User: What is the target, and where does the binder sit on it?

Reply: It is an acetyltransferase, or possibly one domain of it. The site combines an aromatic-rich pocket with a neighboring surface of strands and loops. Every structure and verdict on binding here comes from computation, with no measurement behind it.

User: The target sequence is: MLKGNLVGLRAIEKTDLTQLLQWRNNPEFRRFFREYRELNSENQLLWFEKYVINDPNTIMFAIVELATEKLIGACGLCYIDWVNRNADFSIYIGKNNLYIDASFAIEAAQLMEKYGFEELNLHRLWAEIYSIDEAKIKFFKELEFTQEGRFKDTHWTEGKWVDSVYYGKIGLN

The starting minibinder is: MLSDIDFDPDDFAPEHRRFLRELRRKNRTGEGLLPEDVAQAKSLVNELRRSPDPRDQEAMRQLDRFLNAYEAEHRLAKPFN

Backbone model:
Amino acid sequence: MLKGNLVGLRAIEKTDLTQLLQWRNNPEFRRFFREYRELNSENQLLWFEKYVINDPNTIMFAIVELATEKLIGACGLCYIDWVNRNADFSIYIGKNNLYIDASFAIEAAQLMEKYGFEELNLHRLWAEIYSIDEAKIKFFKELEFTQEGRFKDTHWTEGKWVDSVYYGKIGLN
Amino acid sequence: MLSDIDFDPDDFAPEHRRFLRELRRKNRTGEGLLPEDVAQAKSLVNELRRSPDPRDQEAMRQLDRFLNAYEAEHRLAKPFN
Repeated sequence: MLKGNLVGLRAIEKTDLTQLLQWRNNPEFRRFFREYRELNSENQLLWFEKYVINDPNTIMFAIVELATEKLIGACGLCYIDWVNRNADFSIYIGKNNLYIDASFAIEAAQLMEKYGFEELNLHRLWAEIYSIDEAKIKFFKELEFTQEGRFKDTHWTEGKWVDSVYYGKIGLN
Repeated sequence: MLSDIDFDPDDFAPEHRRFLRELRRKNRTGEGLLPEDVAQAKSLVNELRRSPDPRDQEAMRQLDRFLNAYEAEHRLAKPFN
């Protein structure tokens, strides 16, 4: 477990999948995500088996609250490029439908940055954020990520086109 | 191949061909598209959708069919951002 003060990051277990599915199917979360479908337990298990277990370019964590040992969210690195030393960073807090809060999410991200930059020797972390996702844009700015690009009309949701905004952070390596 | 549906970069304006050749190379080799590749291609589809030129409309339909097929096969790769 990667331990902070409030949260820890551990491997995702099969017993986490039901709760993680419920959070990602929540419309208030899903509107910010690439996957627009309502998923079932078999879709979630396929994701776990294909990507969490068997994709060498994906490293996912369950976020746990240390005080209660309860699952509160998920984060991880995707599209890891081991040659060019970069990865796509993802995170949400499911507890109380917080999505991105000022404590659990921040500490989980600091643990992920330390892991990615120091343990995996990555040079750059990046993220794709939809332009309507104000909480996550503020969150990445607070973590000292900078906007690196913007593609127009990449995502259709709630009867309108939204943009993809790209954020990145270079490590000290 | 990542998608059975393909497109011809030479059917697009010259300024897009380098990007589209790289996209097709990734599809044919199974390397996988990055989210930014998909975003850039979707942005191009929507730009061409607004063009009055019939050649742009046909090019748009090819790329749009490819992207729809690709995403149908790969959207579970990253279910949350």

How do they meet?

Reply: The binder's second helix lies along target Tyr166, Phe151 and Asp153, while its C-terminal tail reaches into the pocket. Each step is compared with the working design, the best one so far.

User: The first step is Arg75Lys in the tail. What happens?

Reply: Binder Arg75 rests against target Arg37, despite their shared positive charge. With lysine, predicted binding is weaker, and no reliable pose emerges. Lysine may keep the repulsion while lacking a flat group to lay against the target. Arg75 stays.

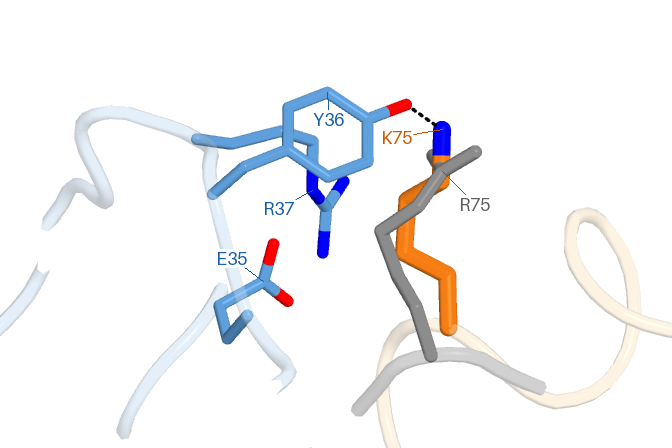
Arg75Lys near target Glu35, Tyr36 and Arg37, with the old side chain gray, the new one orange and target residues blue. In every panel, a dashed line is a polar contact in that particular model; the text follows the consensus of the predictions, so the two can differ.

User: What about Leu76Tyr/Lys78Tyr?

Reply: Binder Leu76 only grazes the target around Asn43, while Lys78 touches target Arg34, Cys78 and Tyr79. Predicted binding is essentially unchanged, so neither replacement is kept. Tyr76 meets target Arg37 and hydrogen-bonds to Asn43, but Tyr78 retains only Arg34. Gains and losses may cancel.

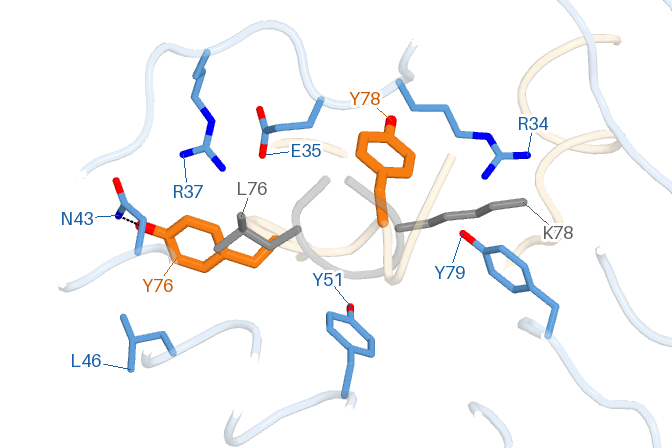
Leu76Tyr/Lys78Tyr with target Arg34, Arg37, Asn43 and Tyr79.

User: And Glu36Gly/Ala39Gly in the helix?

Reply: Binder Glu36 lies against target Tyr166 and hydrogen-bonds to it through the backbone; Ala39 touches target Phe151 and Thr154. The pair makes predicted binding much weaker and is dropped. The binder cannot be placed with confidence. Glycines remove contact surface and probably loosen the helix, though neither can be blamed individually.

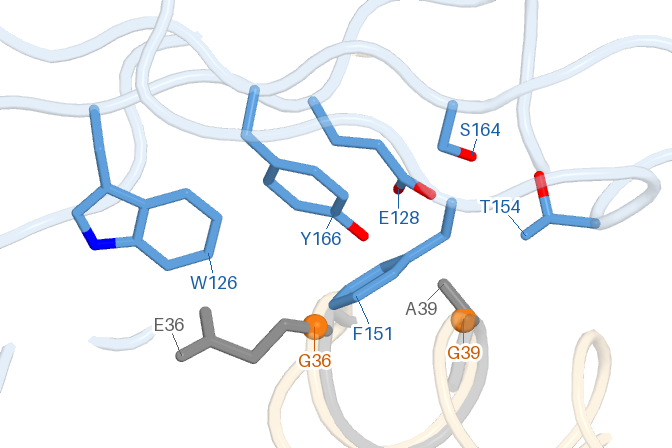
Glu36Gly/Ala39Gly beside target Phe151, Thr154 and Tyr166.

User: What does Phe80Gln do?

Reply: Binder Phe80 sits in the pocket among target Phe33, Met60, Ala74, Ser90 and Tyr92. Glutamine gives weaker predicted binding and an uncertain pose. A polar amide is probably a poor substitute for a ring in these largely hydrophobic surroundings, and Phe80 remains.

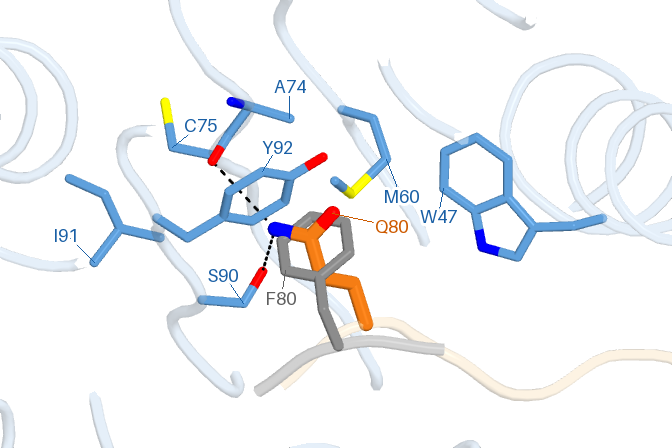
Phe80Gln among target Trp47, Met60, Ala74 and Tyr92.

User: How does Leu76Ile/Asn81Arg fare?

Reply: Binder Leu76 makes only glancing contact. The terminal Asn81 touches target Phe33 and Arg34, with hydrogen bonds involving Ile91, Glu128 and Lys136. Predicted binding comes out weaker, without a dependable pose, so both are discarded. Arginine may be too long and positive for that spot, but isoleucine could also contribute.

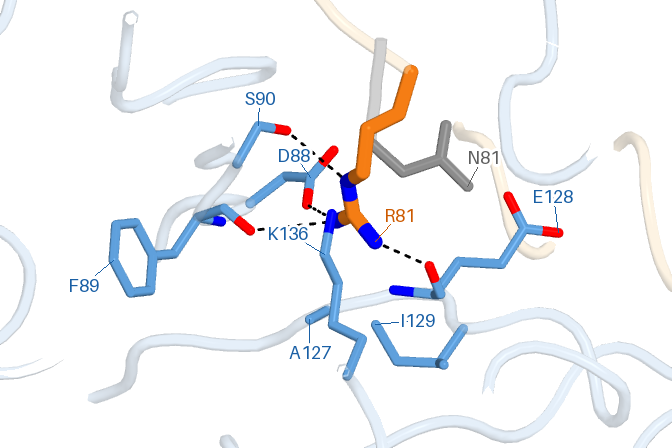
Asn81Arg near target Asp88, Ser90, Glu128 and Lys136.

User: What about Leu76Arg/Lys78Arg?

Reply: Binder Leu76 lies loosely near target Arg37, and Lys78 touches target Arg34, Cys78 and Tyr79. Here predicted binding is weaker, and the working design stands. No trustworthy pose is available, although extra positive charge near the target's arginines is a plausible cost.

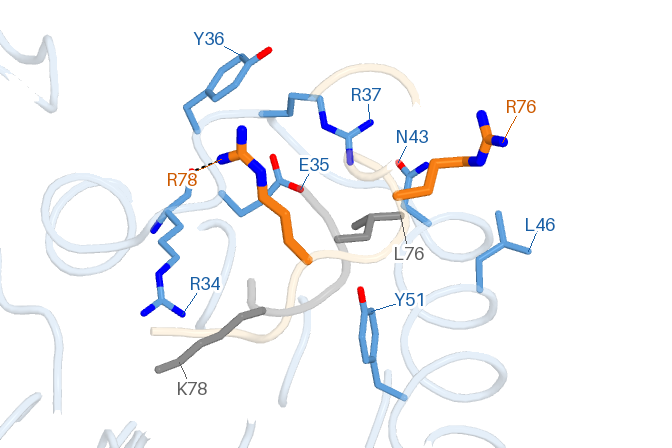
Leu76Arg/Lys78Arg near target Arg34, Arg37 and Asn43.

User: And Lys78His alone?

Reply: This replaces the same lysine beside target Arg34, Cys78 and Tyr79. Predicted binding is stronger, and His78 enters the working design. It keeps target Cys78 and Tyr79, adds a hydrogen bond to Tyr79 and leaves Arg34. Nearby, the tail's backbone gains hydrogen bonds to target Trp47 and Arg24. A compact, mostly neutral polar ring seems to seat the tail better.

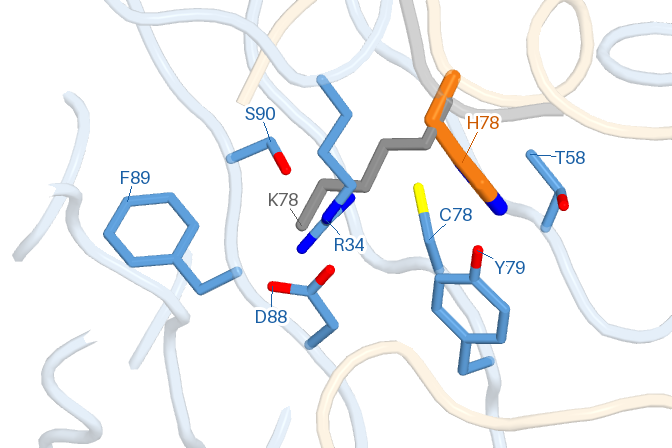
Lys78His with target Arg34, Cys78 and Tyr79.

User: What happens with Phe80Leu?

Reply: Binder Phe80 now touches target Trp47, Cys75 and Ile91 as well as its earlier neighbors. Leucine leaves predicted binding far weaker and is rejected. It still occupies the pocket but loses target Phe33, Trp47 and Ile91. Together with the glutamine result, this suggests the pocket needs a ring's size and shape, beyond mere hydrophobicity.

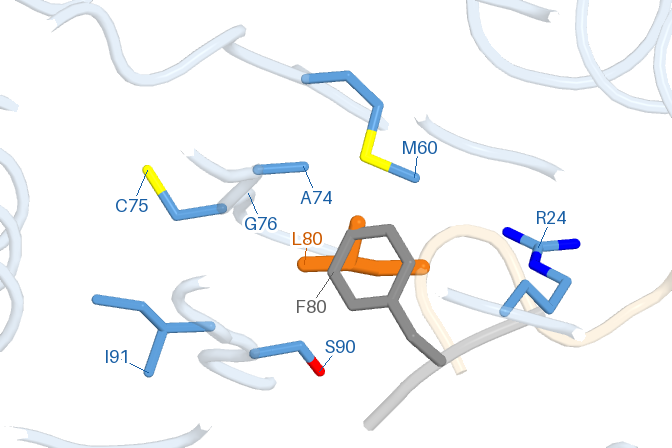
Phe80Leu among target Met60, Ala74, Cys75 and Ile91.

User: What about Pro35Met?

Reply: Binder Pro35 nestles against target Arg34, Tyr79 and Trp126, its backbone hydrogen-bonded to Tyr166. Predicted binding becomes much weaker, with no convincing pose, so proline stays. Its rigid ring probably both fits this niche and sets the start of the helix, which flexible methionine may fail to do.

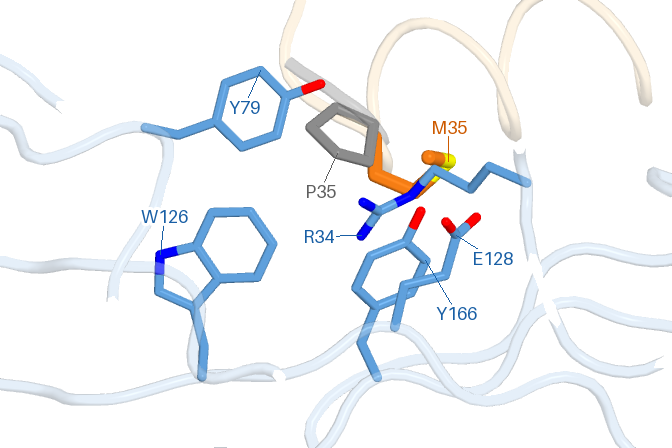
Pro35Met, laid onto the earlier design's pose, near target Arg34, Tyr79, Trp126 and Tyr166.

User: How does Arg75Tyr compare?

Reply: Binder Arg75 currently touches target Glu35 and Tyr36, close to Arg37. Predicted binding hardly moves, and arginine is retained. Tyrosine rests on target Arg37 and hydrogen-bonds to Asn43, but backbone hydrogen bonds elsewhere in the tail disappear. Since lysine fares worse than both, a flat side-chain group may matter more than charge.

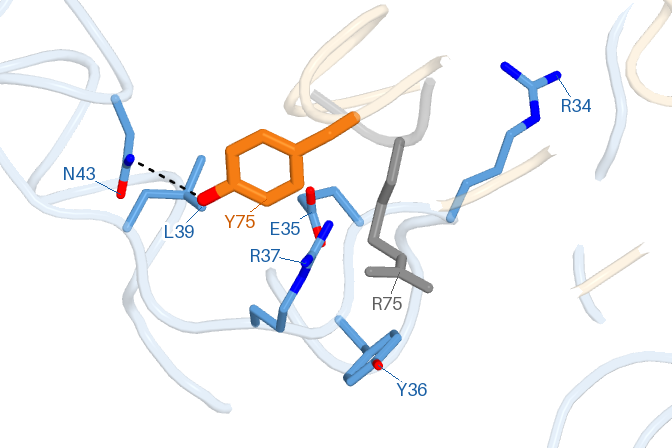
Arg75Tyr beside target Glu35, Tyr36, Arg37 and Asn43.

User: And His78Trp?

Reply: Binder His78 contacts target Cys78 and hydrogen-bonds to Tyr79. The result is weaker predicted binding, so histidine remains. Tryptophan preserves that bond but trades target Cys78 for Arg34, while binder Ala77 and Phe80 lose hold of target Trp47. The larger ring may push the tail out of position.

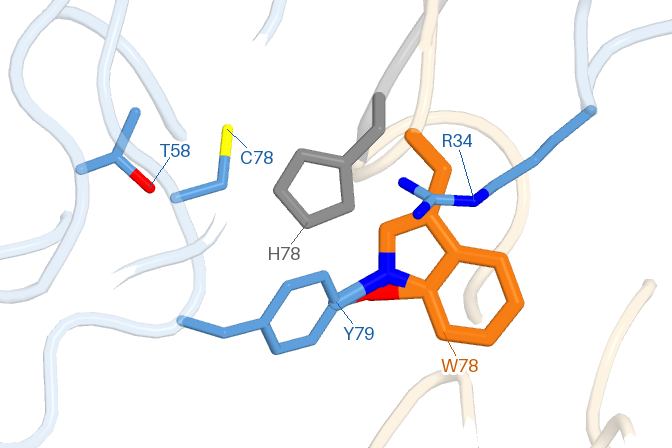
His78Trp with target Arg34, Cys78 and Tyr79.

User: What does Leu76Phe do?

Reply: Binder Leu76 now lies against target Leu39, Asn43, Leu46 and Trp47. Phenylalanine makes predicted binding stronger and is carried forward. It touches only Leu39 and Asn43 of these, while binder His78 gains target Tyr51. The ring may help orient the tail, but the contacts do not clearly explain the gain.

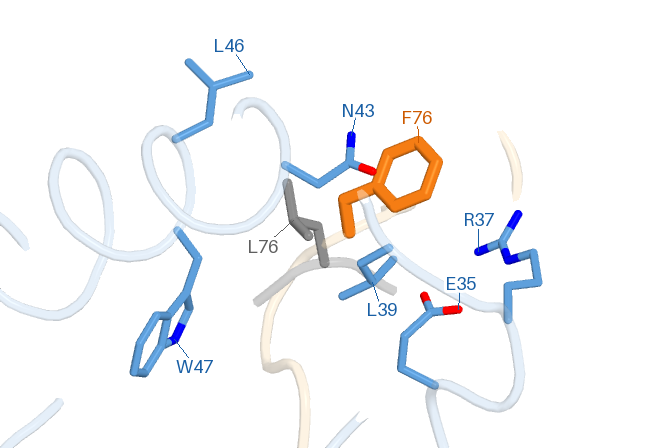
Leu76Phe among target Leu39, Asn43, Leu46 and Trp47.

User: What about Glu36Met/Asn46Ser?

Reply: Binder Glu36 contacts target Tyr166, and Asn46 touches target Trp161 and hydrogen-bonds to the Asp153 backbone. Predicted binding is stronger with the pair, and both join the working design. Met36 keeps Tyr166 and adds target Phe151, while Ser46 keeps the hydrogen bond but loses Trp161. Methionine plausibly suits those aromatic rings better than a carboxylate, though the credit cannot be divided.

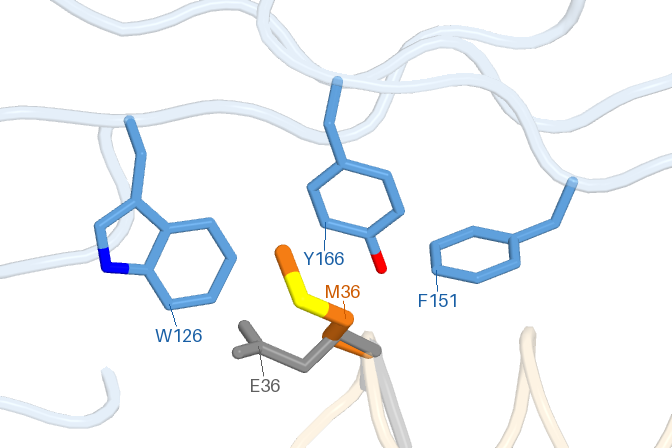
Glu36Met near target Trp126, Phe151 and Tyr166.

User: And Met36Glu/His78Lys?

Reply: Binder Met36 spans target Phe151 and Tyr166. His78 now hydrogen-bonds to target Trp47 and touches Tyr51, Thr58, Cys78 and Tyr79. Restoring the original residues yields far weaker predicted binding, so neither is adopted. Glu36 loses Phe151, and Lys78 contacts only target Arg34. Both losses may contribute.

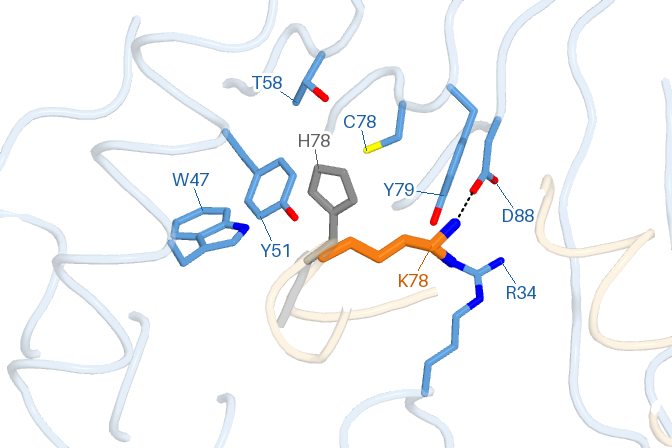
His78Lys with target Arg34, Trp47, Tyr51 and Tyr79.

User: What happens with His78Val?

Reply: Binder His78 has those same partners, from target Trp47 to Tyr79. With valine, predicted binding is much weaker, and histidine stays. Val78 makes just a backbone hydrogen bond to target Tyr51, and binder Pro79 loses its bond to target Arg24. Valine is probably too short, and its side chain cannot hydrogen-bond.

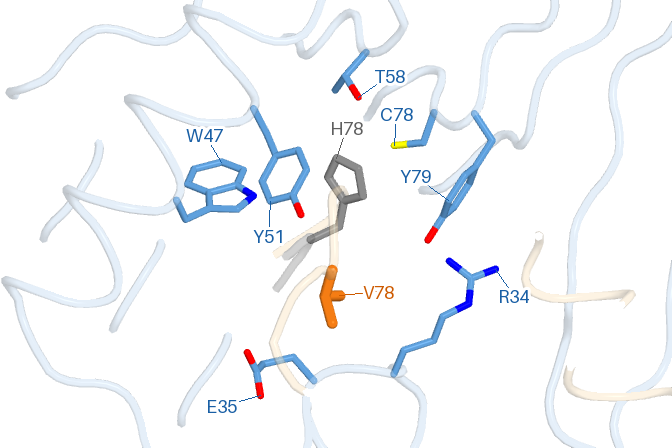
His78Val near target Trp47, Tyr51, Thr58 and Tyr79.

User: Which design is best overall?

Reply: The one carrying Glu36Met/Asn46Ser/Leu76Phe/Lys78His. Its predicted binding is far stronger than the starting design's, and its interface is modelled with confidence.

Its sequence is: MLSDIDFDPDDFAPEHRRFLRELRRKNRTGEGLLPMDVAQAKSLVSELRRSPDPRDQEAMRQLDRFLNAYEAEHRFAHPFN

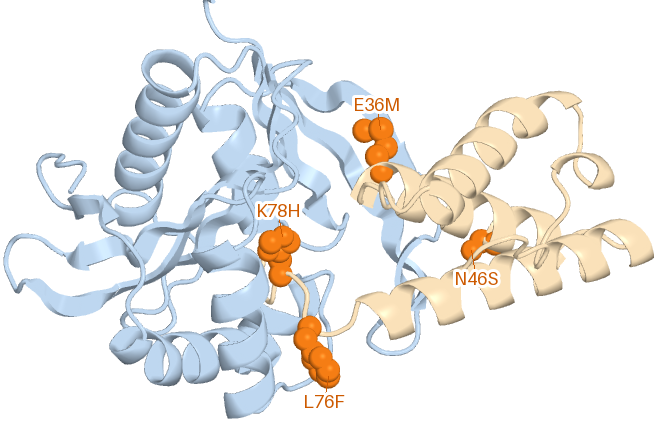
The final complex, with the target pale blue, the binder pale orange and side chains that differ from the start as orange spheres.

User: So what does this target want from a binder?

Reply: In the tail, the predictions favor Phe80 filling the pocket lined by target Phe33, Trp47, Met60 and Tyr92. They also favor a compact hydrogen-bonding ring, His78, near target Trp47 and Tyr79, and Phe76 against target Leu39 and Asn43. Binder position 75 accepts arginine or tyrosine.

In the helix, they favor rigid Pro35 against target Tyr79 and Trp126, and hydrophobic Met36 across target Phe151 and Tyr166, with Ser46 as its companion replacement. Binder Ser43 and Ser46 hydrogen-bond to the target backbone, and Arg50 forms a salt bridge with target Asp153, although none is tested alone.

The predictions argue against glutamine or leucine at binder position 80, lysine, valine or tryptophan at 78, lysine at 75 and methionine at 35. They also disfavor paired glycines in the helix and both combinations that bring new arginines into the tail.